Designing a nanobody against a bacterial PIN domain protein

The site on this bacterial PIN domain-containing protein posed a mixed chemical problem. Its helices displayed leucine, isoleucine and valine beside lysine, aspartate and glutamate. A binder covering such a surface has to bury hydrocarbon while leaving the charged groups either water or new partners. All structures and outcomes here were computed, and none was measured at the bench.

The target sequence: MRVLIDTNVLISAALNADGVPYQAYVKAASYPNHGMICEQNVDEMKRIFNKKFPKRLAALDKFLSIALLTLELVPIPTDENVSESQIRDADDRSILRAAIAAKADVLLTGDKDFLESGLKNPMITTPAEFLNIE

The starting nanobody: EVQLVESGGGLVQPGGSLTLSCAASGSTIKNFPAAWYRQAPGKKRELVAGIPADGGTLYMDSVKGRFTISRDNAKNSVYLQMNSLRAEDTAVYYCAALKYNLKSVSDYKRYWGQGTLVTVSS

Predicted starting complex, target first:
Amino acid sequence: MRVLIDTNVLISAALNADGVPYQAYVKAASYPNHGMICEQNVDEMKRIFNKKFPKRLAALDKFLSIALLTLELVPIPTDENVSESQIRDADDRSILRAAIAAKADVLLTGDKDFLESGLKNPMITTPAEFLNIE
Amino acid sequence: EVQLVESGGGLVQPGGSLTLSCAASGSTIKNFPAAWYRQAPGKKRELVAGIPADGGTLYMDSVKGRFTISRDNAKNSVYLQMNSLRAEDTAVYYCAALKYNLKSVSDYKRYWGQGTLVTVSS
Repeated sequence: MRVLIDTNVLISAALNADGVPYQAYVKAASYPNHGMICEQNVDEMKRIFNKKFPKRLAALDKFLSIALLTLELVPIPTDENVSESQIRDADDRSILRAAIAAKADVLLTGDKDFLESGLKNPMITTPAEFLNIE
Repeated sequence: EVQLVESGGGLVQPGGSLTLSCAASGSTIKNFPAAWYRQAPGKKRELVAGIPADGGTLYMDSVKGRFTISRDNAKNSVYLQMNSLRAEDTAVYYCAALKYNLKSVSDYKRYWGQGTLVTVSS
């Protein structure tokens, strides 16, 4: 499956290699799955670590150097011609647009806006749900 | 601009060894995250070994203990030592290097080599 990984999952994975979000990230990055990340995810991670976890910036650098080797970096299209208007947060709309343009089968997220959206394509899953998919 | 050129591929018997080299030119790849990938016929390209910016290493499970990735910054090069080769290691091997800066994501760029064929056969 083609899996776009949302920022909240990547942050949790970067902070705790023993947690469920890290296991989901590894599964998404491993064959036969095809893991993807967009530039906005990387920018958001940087902002959050500088603000909330400045002592963990070395850990973020280590995580990103591996993640960017294992995940495909996908662009965010500038054209807003998709059904993203169902998502209230503008940042979330951009991630959904990228997921649709990259033909993601799964959007891996803990974000309630996505999980409660009713969207079926891409399929919206939590890390725990994704680990149970065959 | 960085150009990567792989070398050292060829035909080798099972149990044999090869050393793959990845020479960079145009600009230095000193301390860039770098990796070796491989693509067998009819399969997707997969990560074989990586050397992140902090000097750690990572390997796919099937090559752990048999393959070693290394870096020589003085020669602007990355290497893959392959020992105890098996038929399933037959693939085109690609070198990659990642230009990346925590200050600016827009400065992200991934460089690929042309690939070098490794054939493990009697």

Residues were numbered sequentially along each chain, without an antibody numbering scheme. At the start, the nanobody's first two binding loops, CDR1 and CDR2, and its framework met the target helix between K62 and T70. The third loop, CDR3, also reached across to target D43 and K46. Each design was made from the best so far, the incumbent, and compared with it.

The model said that Y100L, in CDR3, weakened the interface. The tyrosine had only grazed target D61, yet with leucine the nanobody could not be placed reliably. So faint a contact did not explain the loss. The starting design remained the incumbent.

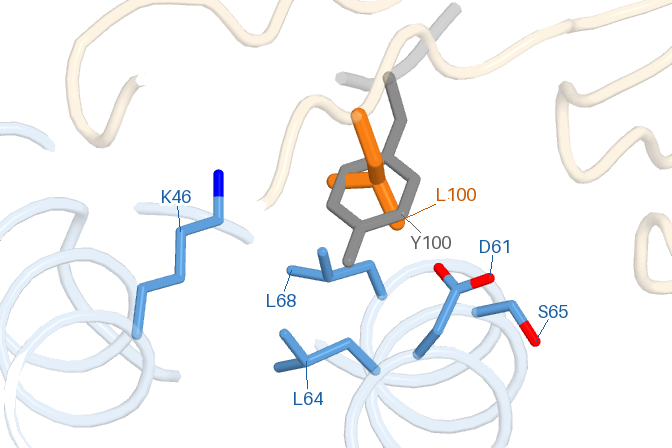
Y100L near target K46, D61, L64, S65 and L68, with the old side chain gray, the new one orange and target residues blue. Throughout, dashed lines are the polar contacts of just the one model drawn; the discussion ignores those that don't recur across predictions.

As I read it, L102V, also in CDR3, was a predicted gain for binding. Leucine had rested against target D61, whereas valine only brushed target K46. The nanobody shifted, bringing its Y37 against target L69 and T70 and its P52 against target K62, while its P33 left target L69 and its R110 lost a hydrogen bond to target L68. The shorter side chain may have allowed better seating overall. This design became the incumbent.

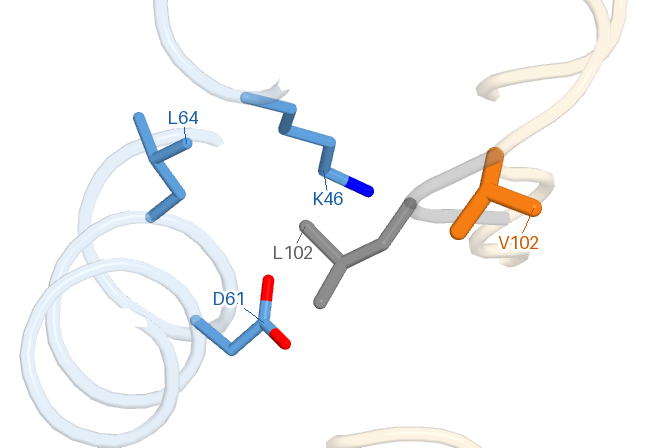
L102V beside target K46, D61 and L64.

Under Y100V, predicted binding was far worse. In the new incumbent, the tyrosine hydrogen-bonded to target K46 and D61 and lay against K46 and L64. With valine, no dependable complex emerged. Both leucine and valine lack the aromatic ring and hydroxyl, which suggested that hydrocarbon alone was insufficient here. Tyrosine stayed.

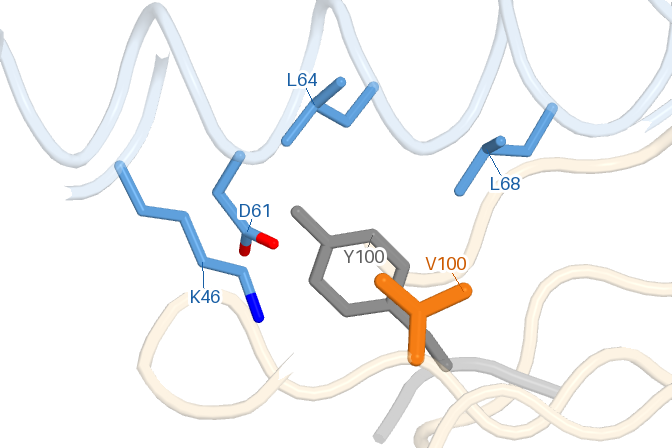
Y100V beside target K46, D61, L64 and L68.

The modeling suggested that P33R with V105N greatly loosened binding relative to the incumbent. Binder P33, in CDR1, had touched target S65, and V105, in CDR3, had nestled against target E39, V42 and D43. The variant had no trustworthy placement and was dropped. The bulky, charged arginine or the polar asparagine could have been responsible, but the pair did not separate them.

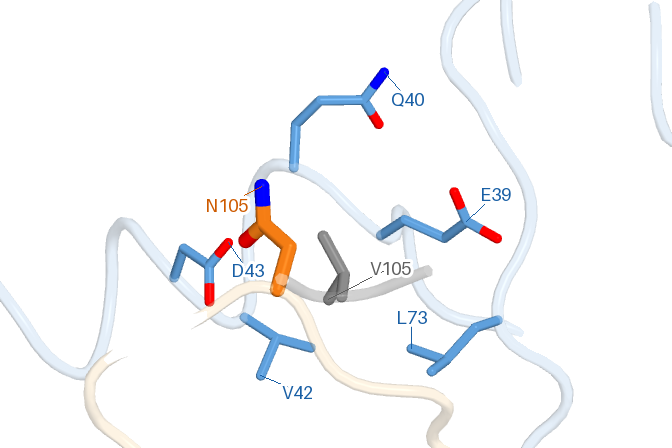
V105N laid onto the earlier design's pose, near target E39, Q40, V42, D43 and L73.

The P33S change seemed to hurt predicted binding badly. Where proline had leaned on target S65, serine hydrogen-bonded to its backbone and touched target L69. However, binder Y37 lost its packing on target L69 and T70, binder P52 left target K62, and binder K44 approached the like-charged target R2. Proline's rigid ring may have maintained a shape worth more than the new bond, and it was retained.

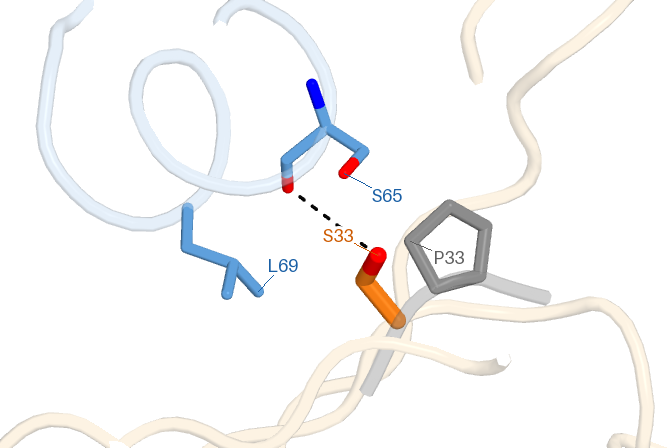
P33S beside target S65 and L69.

According to the model, P33D with G50N weakened the interface severely. The proline had met target S65, while binder G50, in CDR2, had scarcely reached target I66. Afterward the binding arrangement was uncertain. Losing proline again was a plausible cause, although asparagine might also have crowded the space left by glycine. Neither replacement was kept.

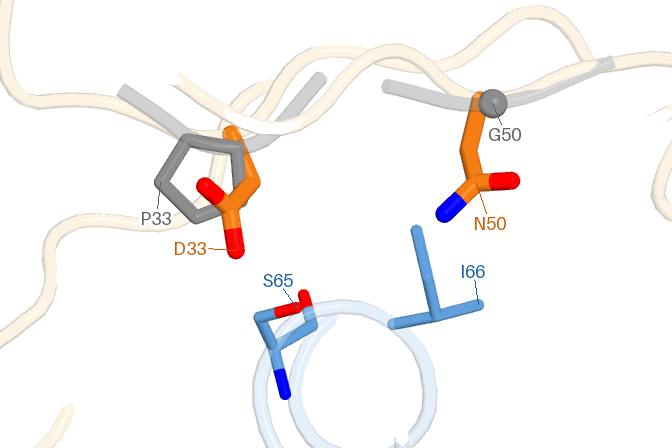
P33D and G50N laid onto the earlier design's pose, near target S65 and I66.

To my eye, P33V with Y108F was a loss for predicted binding. Valine kept the contact with target S65 and added L69. In CDR3, Y108 had hydrogen-bonded to target K46 and covered target L68 and L73, but phenylalanine, lacking the hydroxyl, held only L68. Either the missing hydroxyl or the missing proline could have mattered, and the incumbent stood.

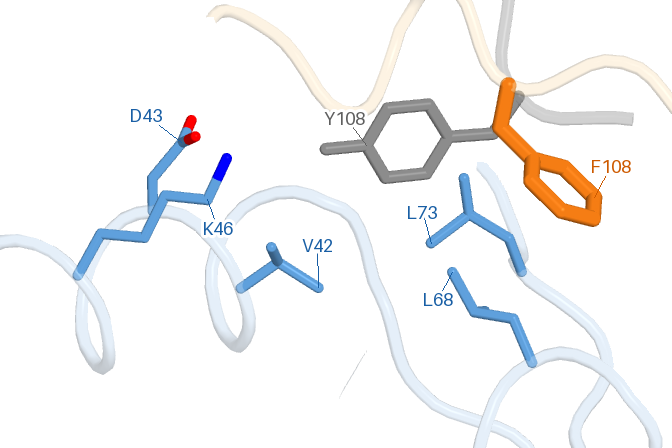
Y108F among target V42, D43, K46, L68 and L73.

Under P52L and L58F, both in CDR2, computed binding was better. Leucine touched target K62 and I66, as proline had. Phenylalanine lay against target I66 and L69, where the old leucine had only skimmed I66. The pose shifted: binder A35 met target L69, binder V102 met target L60, and the backbone of binder S104 bonded to target K46, although binder Y37 gave up its packing. Fuller coverage of the hydrophobic helix face probably helped, but neither replacement could be credited alone. Both were carried forward.

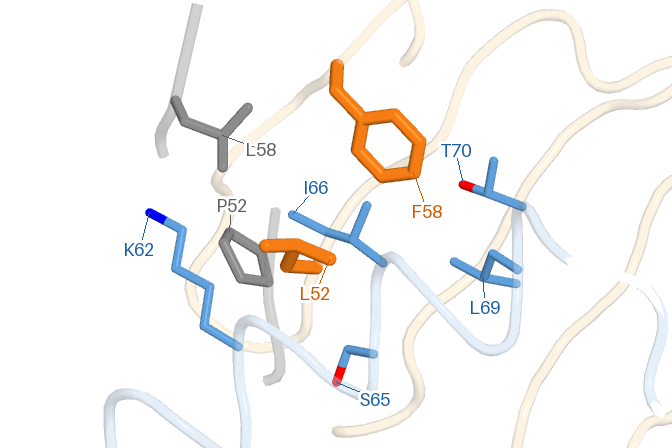
P52L and L58F beside target K62, S65, I66, L69 and T70.

The modeled complex suggested that L52Y with S106T loosened binding sharply. Tyrosine still contacted target K62 and I66. In CDR3, S106 had hydrogen-bonded to target D43 through both side chain and backbone, whereas threonine merely rested on target E39. The nanobody moved, gaining a salt bridge from its D54 to target K62 but lifting its A35 and F58 off target L69. Extra bulk at either position may have disturbed the fit, and the pair was discarded.

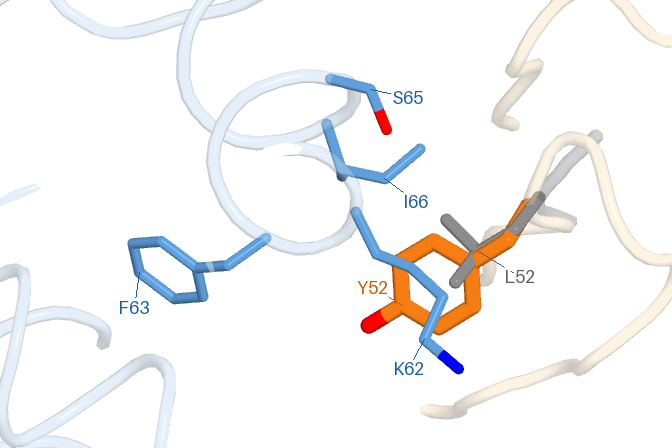
L52Y near target K62, F63, S65 and I66, with the old binder laid onto the new pose.

The R110Y change, in CDR3, seemed to help in the prediction. Arginine had hydrogen-bonded to the backbone of target L68. Tyrosine did so too, and also pressed against target L68 and L73, so its ring apparently suited these leucines better than a flexible, charged chain. Elsewhere, binder L98 reached target L69, binder Y100 bonded to the backbone of target S65, and binder D107 formed a salt bridge with target K46. This design became the incumbent.

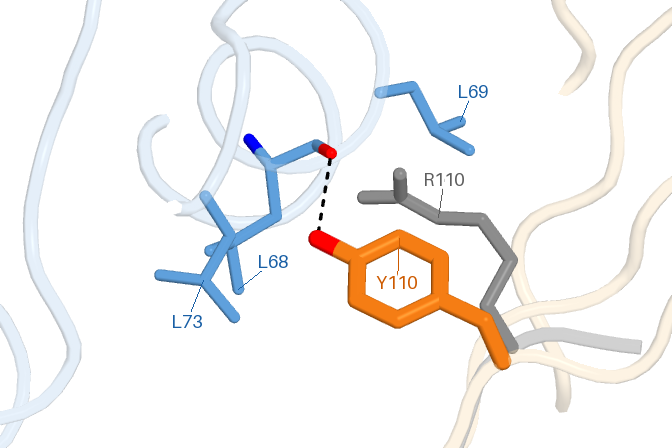
R110Y beside target L68, L69 and L73.

The model said that G56T, in CDR2, left the interface about as strong as before. Glycine had no consistent partner, while threonine touched and hydrogen-bonded to target K62. A bond to a lysine already comfortable in water may bring little net benefit. The incumbent kept its glycine.

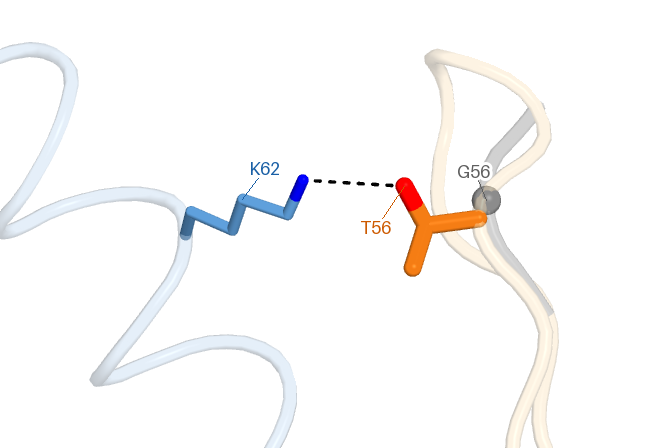
G56T beside target K62.

The way I saw it, S104R, in CDR3, was a predicted loss for binding. Both residues bonded to target K46 through their backbone, so the longer side chain added no contact of its own. The salt bridge from binder D107 to that lysine disappeared, as did the contact of binder L98 with target L69. The added positive charge may have unsettled the loop, and serine stayed.

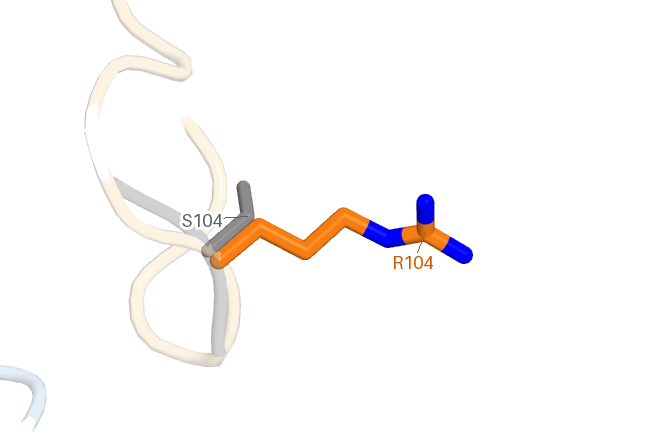
S104R, with no target residue close enough to be drawn.

With N101Y and S106Y together in CDR3, expected binding was worse. Position 101 kept its backbone bond to target K46. Serine 106 had hydrogen-bonded to target E39 and D43, but tyrosine found no lasting partner, and binder Y100 also lost its bond to target D61. A small hydroxyl-bearing residue seemed to suit this acidic patch, though position 106 was never changed alone. The incumbent stood.

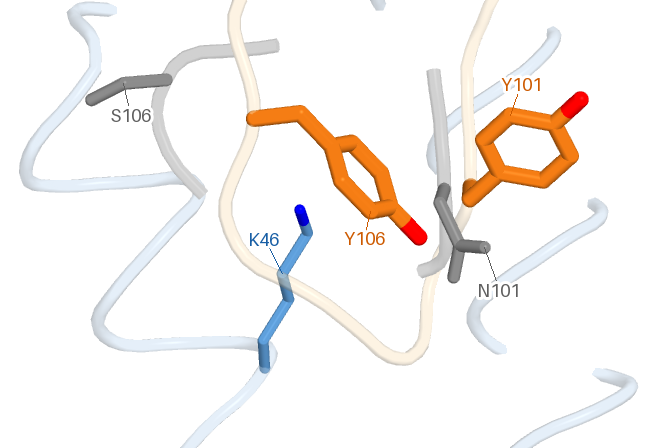
S106Y and N101Y with target K46, the old binder laid onto the new pose.

The modeled complex indicated that A35P, in CDR1, loosened binding. Proline touched target L69 just as alanine had, while binder L47 gained contact with that leucine and binder Y100 lost its packing on target K46. These small differences did not clearly explain the result. Alanine was retained.

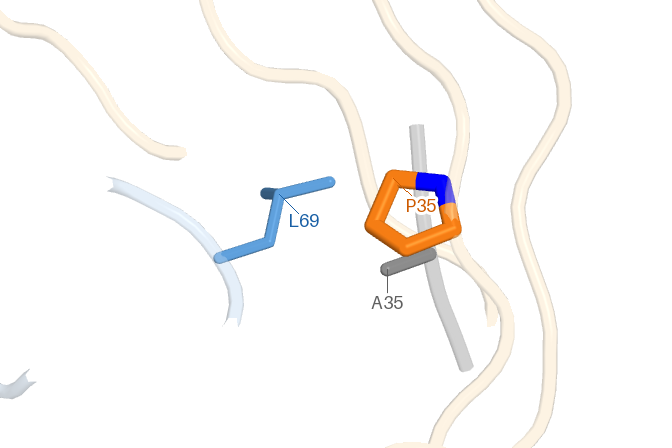
A35P beside target L69.

The V102D change appeared to hurt computed binding. Valine had sat against target L60 and D61, with a backbone bond to target N50, whereas aspartate only grazed target K46. A carboxylate was probably ill suited beside a leucine and another acid. Together with the earlier leucine, this pointed to a preference for a compact nonpolar residue, and valine stayed.

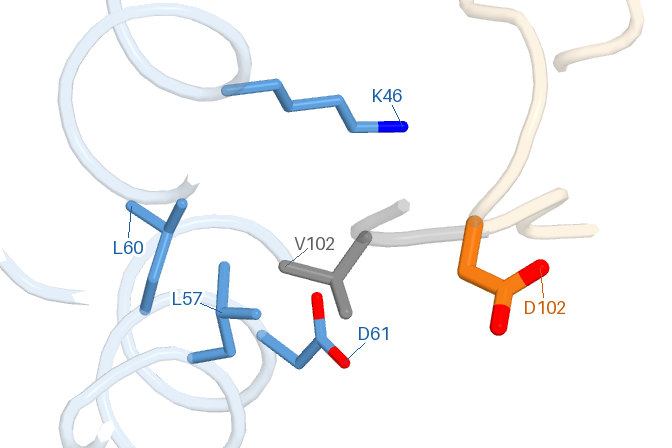
V102D near target K46, L57, L60 and D61.

The best design overall carried P52L, L58F, L102V and R110Y. It was predicted to bind far better than the start, with a confidently modeled interface.

Its sequence: EVQLVESGGGLVQPGGSLTLSCAASGSTIKNFPAAWYRQAPGKKRELVAGILADGGTFYMDSVKGRFTISRDNAKNSVYLQMNSLRAEDTAVYYCAALKYNVKSVSDYKYYWGQGTLVTVSS

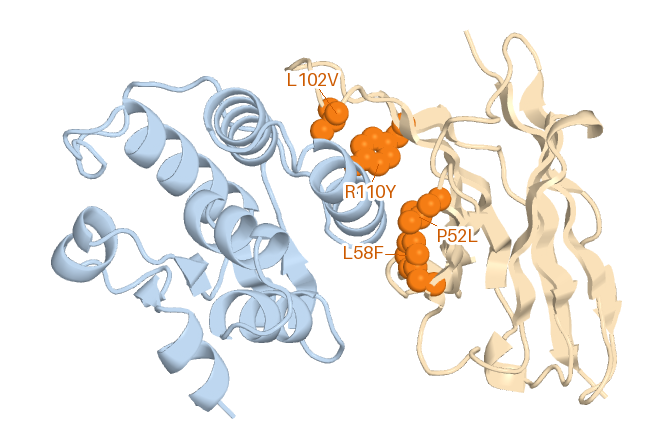
The whole final complex, with the target pale blue, the binder pale orange and side chains that differ from the start as orange spheres.

The predictions favored hydrophobic coverage of target I66, L68, L69 and L73, supplied by binder A35, L52, F58, L98, Y108 and Y110. Tyrosines at binder positions 100, 108 and 110 combined packing with hydrogen bonds. Around target E39, D43 and K46, the favored CDR3 offered polar partners: S106, D107 and the backbone at positions 101 and 104. Proline was preferred at binder position 33 and compact valine at 102. The predictions disfavored aliphatic residues at 100, an acid at 102, arginine at 104 and proline at 35, and, less certainly because they came in pairs, larger residues at 106 and loss of the hydroxyl at 108. They rewarded the fit of the whole interface more consistently than any single added hydrogen bond.